Side-chain swaps in a minibinder designed against a DNA repair protein

Target, a DNA repair protein: MKILVMVLNTERAVKEGASRLRGYIASKFKEYPILHHHIEEAGYLYTYPRVQYKIIEGTPIILGIEEGADILKRIADEIDKLELGGSTYKVESVQMNALRGELGACRENRHYKFLTHWLALNPGNYERYKEISDWRTKKEFLNGILVGNILSMCKSLDYVVDRKLYVHSLLYDEQVEYKAIPLIGFGGEFRVNFRIPDFFGLGKGVSQGFGVVKRK

Starting minibinder, 90 residues: NRREYEELARQSDRDFRILQQGLAIVVEAGQDPDPEEFIFIHKGLTFELRPDGTVVISRNGEVIGELTIDEIRALAEADDFRDRLLALAA

Computed backbone of the complex, before any changes:
Amino acid sequence: MKILVMVLNTERAVKEGASRLRGYIASKFKEYPILHHHIEEAGYLYTYPRVQYKIIEGTPIILGIEEGADILKRIADEIDKLELGGSTYKVESVQMNALRGELGACRENRHYKFLTHWLALNPGNYERYKEISDWRTKKEFLNGILVGNILSMCKSLDYVVDRKLYVHSLLYDEQVEYKAIPLIGFGGEFRVNFRIPDFFGLGKGVSQGFGVVKRK
Amino acid sequence: NRREYEELARQSDRDFRILQQGLAIVVEAGQDPDPEEFIFIHKGLTFELRPDGTVVISRNGEVIGELTIDEIRALAEADDFRDRLLALAA
Repeated sequence: MKILVMVLNTERAVKEGASRLRGYIASKFKEYPILHHHIEEAGYLYTYPRVQYKIIEGTPIILGIEEGADILKRIADEIDKLELGGSTYKVESVQMNALRGELGACRENRHYKFLTHWLALNPGNYERYKEISDWRTKKEFLNGILVGNILSMCKSLDYVVDRKLYVHSLLYDEQVEYKAIPLIGFGGEFRVNFRIPDFFGLGKGVSQGFGVVKRK
Repeated sequence: NRREYEELARQSDRDFRILQQGLAIVVEAGQDPDPEEFIFIHKGLTFELRPDGTVVISRNGEVIGELTIDEIRALAEADDFRDRLLALAA
């Protein structure tokens, strides 16, 4: 599949979150609905985002997939500043790496780390998670959710998973904020017999830079 | 093109340092054994590395040069980088 990783080299590290970046870009380029993420436009339709906004160690990164990659390439030369919640950042340069990414079940285990917290829990499974006292049992519960997130991503990207996925994780939990609501987020690492391109997100809030994975 | 030359010539010493550093990154991207498209942009000046190892240089959508990776490396390392880059726009 076509992937574009856009790096916005700002004059100083960005302190705001990826939701502010999405708001700015989507507002500036209103002619491209894909930049708004489908859930925001429809209010109830959810698909794997073809444009994903991230702040990684103060660096703004925008991931484009298929049509999202094409749109990002088209607008790149018009991004000369970021106005994020009252802060203004000059964009000194833009770097784009356009590549063919592979999703796929594979025979070898691949090792991934979360660059940003994974929002694994919804209202339905949050209560069950809290009732589990044993961390090993919590880990197996989270492993099942992680497989589900990968399968949901594949379904939205029209990729057929041709073998059973096996996940082994080493995670820690931490309180985070999502849309001004405190949630449990997860950091750490996992292994899975599956190819995930760098900077793809998993779980809730993918378009807003949560659950970002990178091969280790 | 005289217009592209004049617009580039008005840029600061900092702008040319950013461009020179950006070209070093383009060279590094071109050394990948599975070359992909890589694009560097500074103030409307675009360097597009293509999978065949050529670098297309454009400004405001107008192509002003096509160079090999070796030619881009020589440019990025040049003491007279500013003069050589301006010559492409002439």

The site comprised a target β-strand running through E92 to L99, together with K73, A76 and D77 on a neighbouring helix. The binder's first strand lay alongside the target strand, with binder E37, I39 and I41 forming backbone hydrogen bonds to target A98, M96 and V94, respectively. The binder's second helix and second strand supplied further side-chain contacts. All structures and binding effects were computed by a structure prediction model, not measured.

Each mutant was built on, and compared with, the working design, meaning the best design up to that point. Swaps always refer to binder residues.

1. The first mutant combined E36Y and H42Y, at opposite ends of the first strand. E36 had rested against target L99, and H42 had hydrogen-bonded to the backbone of target E92. Predicted binding was reduced, and the starting design was kept. Y36 contacted target N97 instead, Y42 touched E92 without the hydrogen bond, and binder I25 lost contact with target Q95. The bulky rings may have shifted the binder, although their separate effects were not resolved.

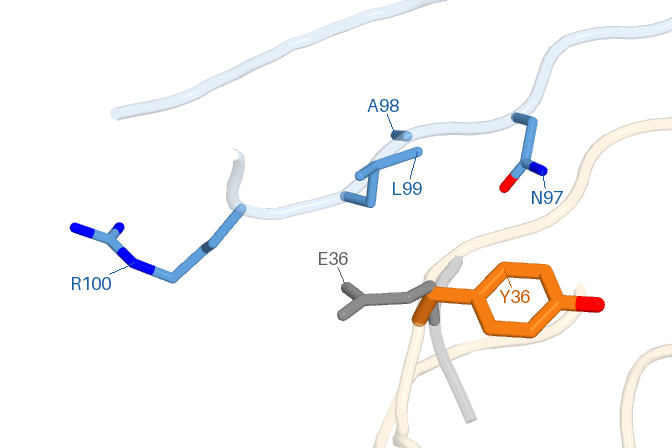
E36Y near target N97, A98, L99 and R100, with the old side chain in gray, the new one in orange and target residues in blue. Dashes in these pictures mark polar contacts in a single prediction; the text follows the consensus of the predictions, so the two can differ.

2. I18L and I25Y were introduced together in the second helix, where I18 had contacted target E92 and I25 target Q95. The mutant underperformed in silico and was set aside. Both new residues kept the same partners, while binder F38 lost its contact with target M96. Reshaping the helix face may have disturbed the seating of the first strand, but neither swap could be singled out.

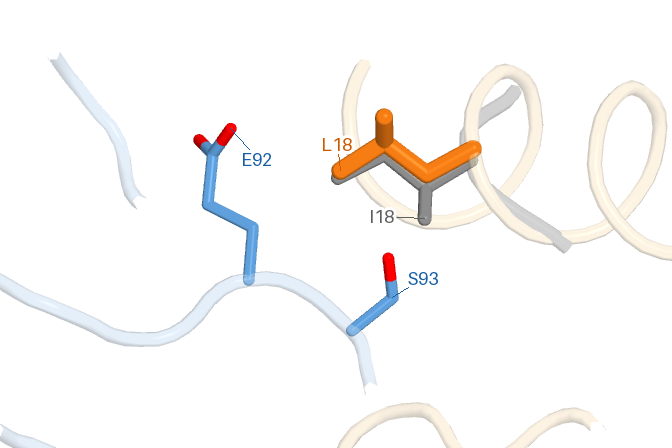
I18L beside target E92 and S93.

3. I39Q and F40L altered the middle of the first strand. I39 had lain against target K73 and M96, and F40 against target S93 and Q95. The pair was predicted to be strongly deleterious and was not retained. The binder could no longer be placed reliably on the target, so no new contacts could be assigned. Both swaps removed nonpolar surface from the centre of the interface, and either might have been responsible.

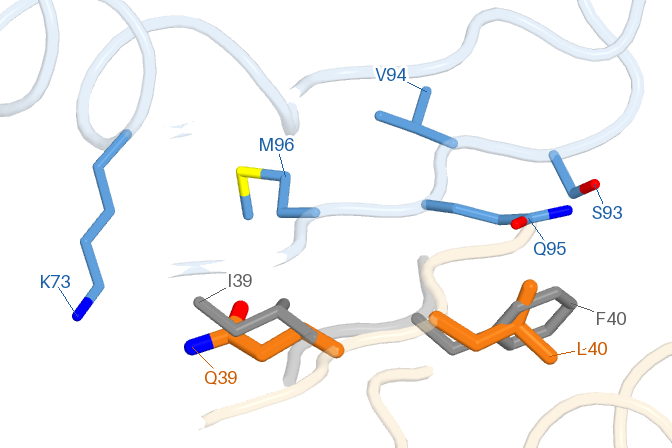
I39Q and F40L with target K73, S93, V94, Q95 and M96.

4. F40L was next made alone, replacing the ring that had covered target S93 and Q95. Predicted binding was greatly reduced, leaving the starting design in place. Again no reliable binding mode emerged. This swap was thus sufficient to account for mutant 3, and the effect of I39Q remained unknown. Leucine is also hydrophobic, so the size and flat shape of phenylalanine probably mattered.

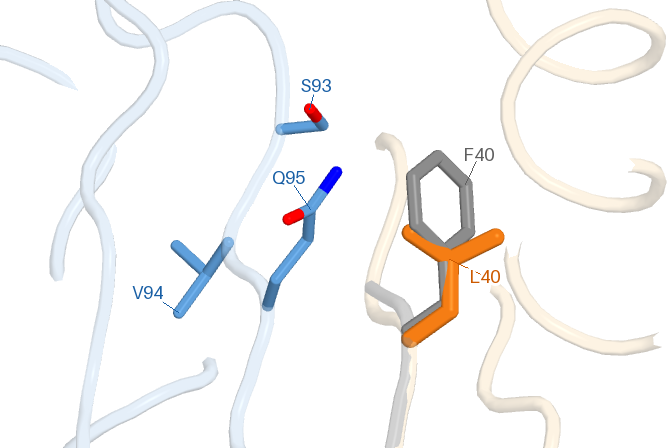
F40L with target S93, V94 and Q95.

5. E48Y replaced a second-strand glutamate that had formed a salt bridge with target K73. The swap was predicted to be roughly neutral and was not carried forward. Y48 made no persistent contact with the target. The salt bridge therefore appeared dispensable, perhaps because binder E37 also paired with K73.

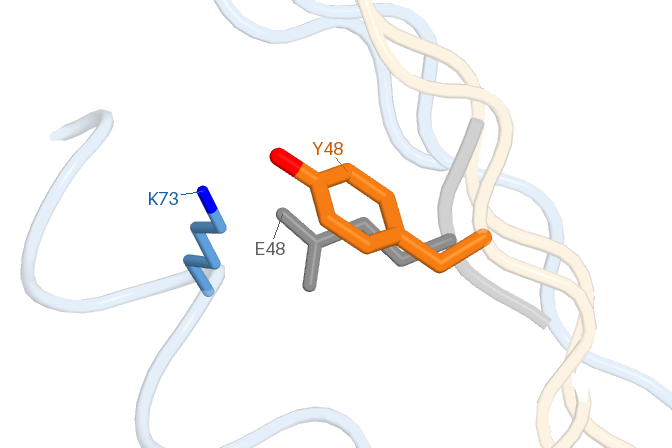
E48Y and target K73.

6. H42A removed the histidine ring at the end of the first strand, where H42 had hydrogen-bonded to the backbone of target E92. The calculation favored this mutant, which became the working design. A42 sat against target S93, while the hydrogen bond and the contact between binder F38 and target M96 were lost. A methyl group may have fitted this spot more easily than a ring. A hydrogen bond can also be worth little overall when its partners must shed water to form it.

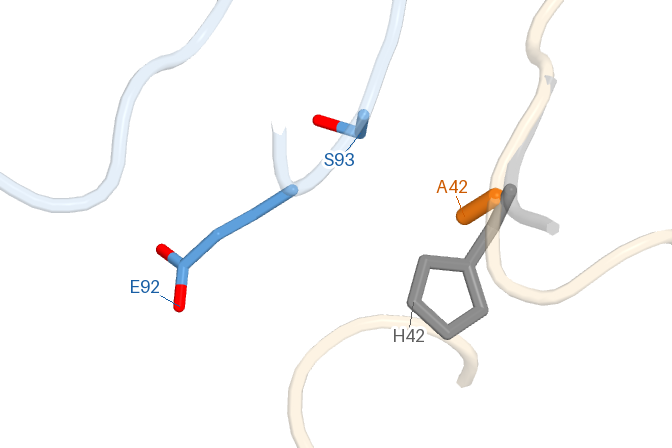
H42A beside target E92 and S93.

7. I41L changed a residue that had contacted A76 and D77 on the target helix while pairing through its backbone with target V94. Predicted binding was essentially unchanged, and isoleucine was kept. L41 preserved these interactions and added a side-chain contact with V94. The position apparently accepted a differently branched hydrophobic group, with no clear return on the extra contact.

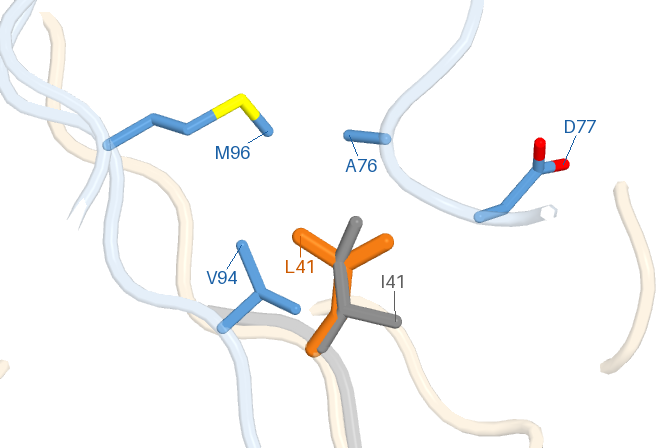
I41L among target A76, D77, V94 and M96.

8. I41T placed a smaller, hydroxyl-bearing residue at the same position, facing target A76 and D77. It was strongly disfavored by the calculation and was discarded. T41 retained the backbone hydrogen bond to target V94 but no longer contacted the helix. Strand pairing alone seemed insufficient here, and a nonpolar side chain reaching the helix was probably needed.

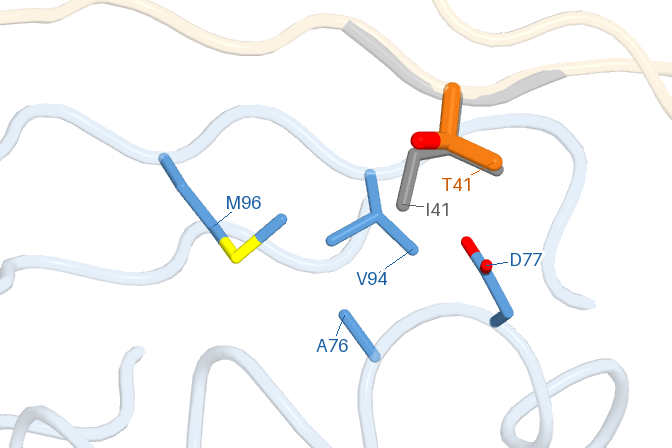
I41T among target A76, D77, V94 and M96.

9. E36D was combined with F38E. In the working design, E36 had only grazed target A98, whereas F38 had lain across target Q95 and N97. The mutant underperformed by a wide margin in silico and was dropped. Its position on the target was too uncertain for contacts to be read. Exchanging an interface ring for a charged group was the likelier cause, given the cost of dehydrating a carboxylate, but E36D could have contributed.

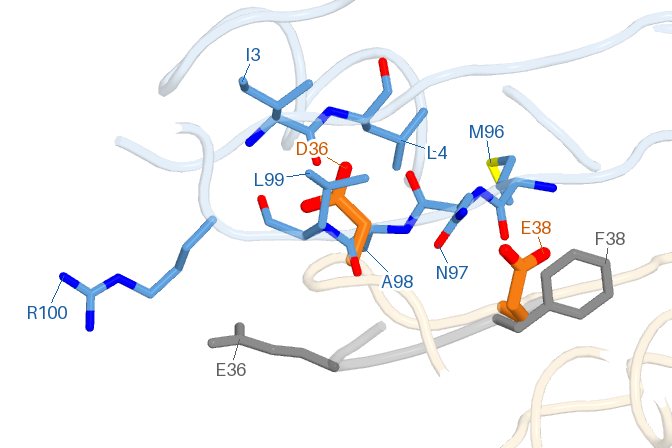
F38E and E36D, superimposed on the earlier design's pose, with target I3, L4, M96, N97, A98, L99 and R100.

10. F40P put proline in place of the phenylalanine that had contacted target S93 and Q95. This was predicted to be highly deleterious, so F40 stayed. The model found no dependable arrangement of the complex. As with leucine, loss of the aromatic ring was a plausible cause. Proline also lacks an amide hydrogen and restricts the backbone, which may have distorted the strand.

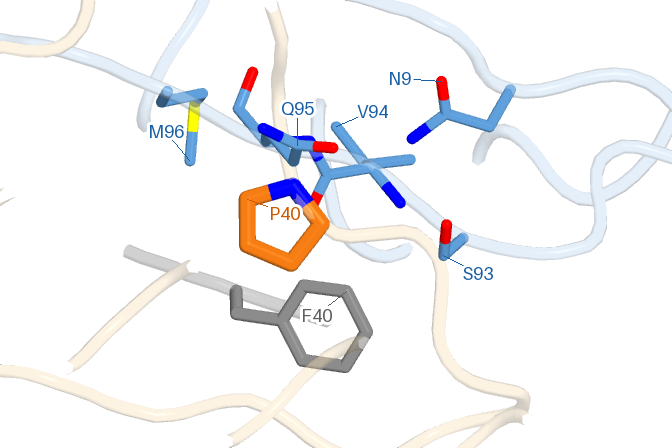
F40P, superimposed on the earlier design's pose, with target N9, S93, V94, Q95 and M96.

11. E37V and A42Y were made together. E37 had formed a salt bridge with target K73 and a backbone hydrogen bond with target A98, and A42 had touched target S93. Predicted binding was reduced, and neither swap was kept. V37 maintained the backbone bond and leaned on A98, but the salt bridge was gone. Y42 contacted target E92, which binder I18 no longer reached. Together with mutants 1 and 6, this suggested that a ring suited position 42 poorly, although the lost charge pair could equally explain this result.

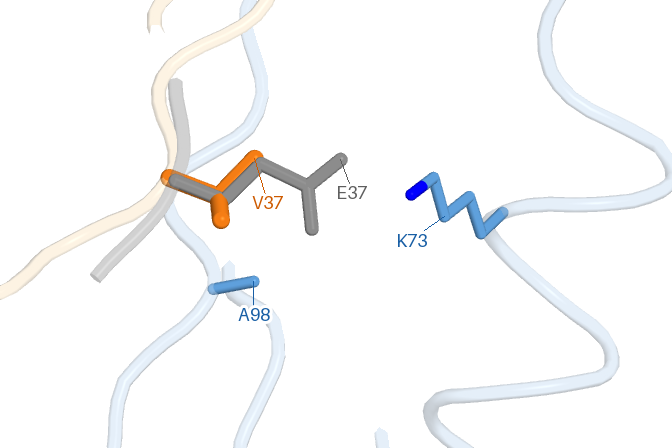
E37V with target K73 and A98.

12. E36V was paired with I57V. E36 had made only marginal contact with target A98, and I57, in the third strand, had no consistent target partner. The mutant outperformed the working design in silico and replaced it, adding both swaps to H42A. V36 still only brushed A98 and V57 gained no partner, so their contacts did not explain the gain. Valine's preference for β-strands may have steadied the binder, but neither swap was tested alone.

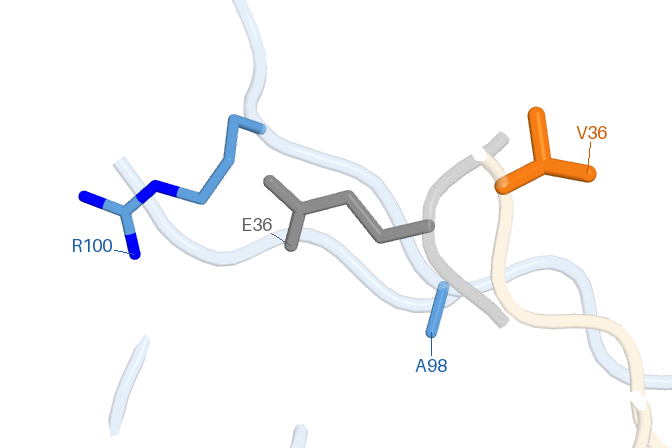
E36V near target A98 and R100.

13. F38L and I41V made first-strand side chains smaller while keeping them hydrophobic. In the working design, F38 had contacted target Q95, M96 and N97, and I41 target A76 and D77. The combination was predicted to be about neutral and was not adopted. L38 touched only Q95, V41 kept D77 and the backbone bond to target V94, and binder F40 lost Q95. Because valine and threonine are similar in size, the contrast with mutant 8 suggested that nonpolar character mattered more than bulk at position 41.

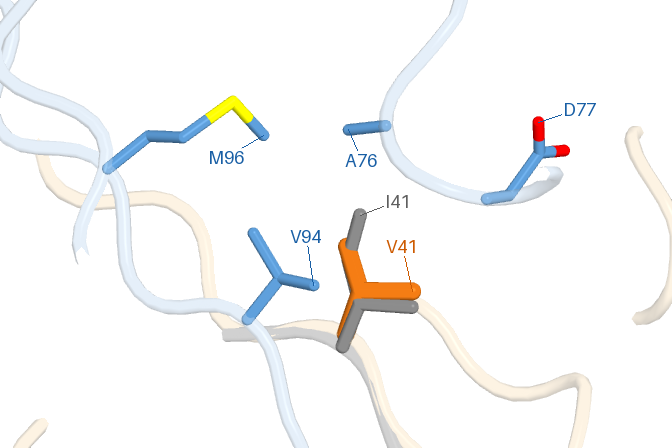
I41V among target A76, D77, V94 and M96.

14. R14K and I39N were introduced together. R14, in the second helix, had formed a salt bridge with target E92, and I39 had rested on target K73 and M96. The calculation disfavored the mutant, and the working design stood. K14 preserved the salt bridge, while N39 kept its backbone bond and contact with M96 but lost K73. Elsewhere, binder I25 gained contact with target Q95, and binder E37 lost its packing against target A98. A polar amide probably suited the methionine and the aliphatic part of the target lysine less well, though R14K could not be excluded.

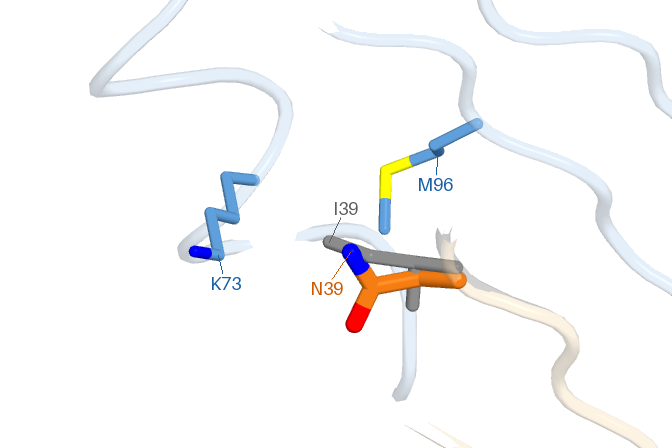
I39N with target K73 and M96.

15. I25L altered a second-helix residue that had only just reached target Q95 in the working design. Predicted binding was about the same, and the swap was left out. L25 made fuller contact with Q95, which suggested that closer packing at this spot added little.

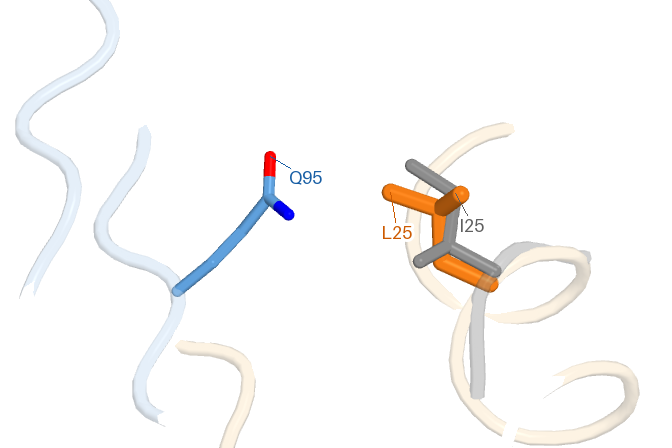
I25L and target Q95.

16. Q11M changed a loop residue that had made no lasting contact with the target. The mutant performed on a par with the working design in silico and was not taken further. M11 likewise found no partner, presumably because it lay too far from the target for added hydrophobicity to matter.

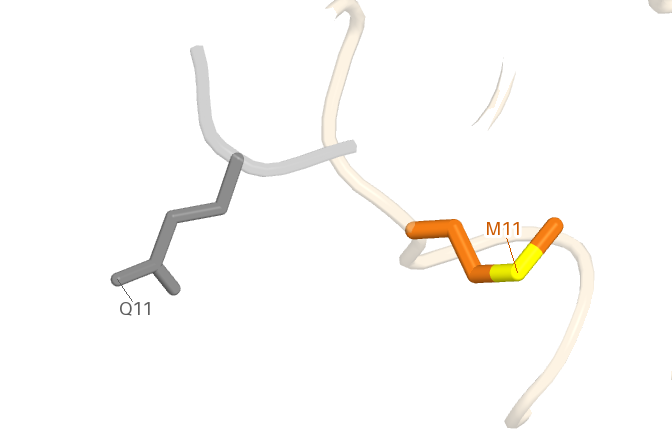
Q11M, with the old binder superimposed on the new pose and no target residue near enough to be drawn.

17. P35T was combined with E48Q. P35, in the loop preceding the first strand, had no stable target contact, and E48 had formed a salt bridge with target K73. Predicted binding was improved, and both swaps were kept. T35 hydrogen-bonded to target N97, whereas Q48 only skimmed K73. Binder V36 gained a backbone hydrogen bond to target A98 and a contact with target L99. Binder I25 settled against target Q95, and binder E37 lost its packing on A98. Replacing proline may have freed the backbone to extend the strand pairing. The neutral result for E48Y also pointed toward P35T, although the swaps were not separated.

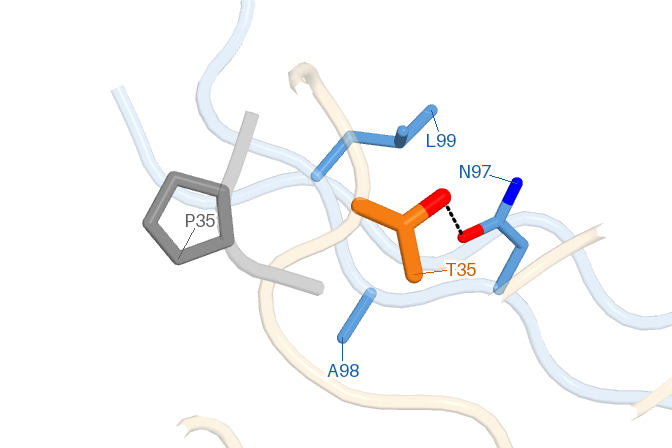
P35T, with the old binder superimposed on the new pose, near target N97, A98 and L99.

Mutant 17 was the best design overall. It carried P35T, E36V, H42A, E48Q and I57V, its predicted binding was greatly improved over the start, and its interface was modelled with confidence.

Final design: NRREYEELARQSDRDFRILQQGLAIVVEAGQDPDTVEFIFIAKGLTFQLRPDGTVVVSRNGEVIGELTIDEIRALAEADDFRDRLLALAA

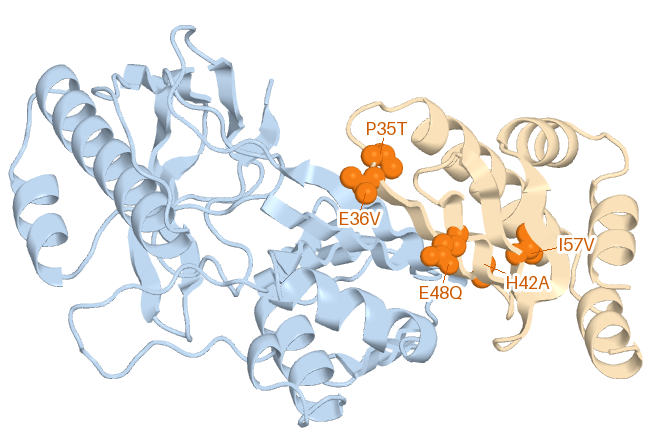
The final complex, with the target in pale blue, the binder in pale orange and side chains that differ from the start as orange spheres.

For this target, the predictions favored a binder strand whose backbone paired with target V94, M96 and A98 and whose central side chains were hydrophobic. Binder position 40 called for phenylalanine over target S93 and Q95. Position 41 needed a nonpolar group facing the target helix, with isoleucine, leucine and apparently valine accepted. Evidence from paired swaps supported isoleucine at 39 and phenylalanine or leucine at 38.

At the ends of the strand, the calculation favored alanine at 42 and, each alongside another swap, threonine at 35 and valine at 36. Binder R14 and E37 retained salt bridges to target E92 and K73, and binder I18 and I25 rested on target E92 and Q95, whereas the charge at position 48 appeared dispensable. The predictions argued against leucine or proline at 40 and threonine at 41 and, less certainly, against polar or charged residues at 38 and 39 and a bulky ring at 42.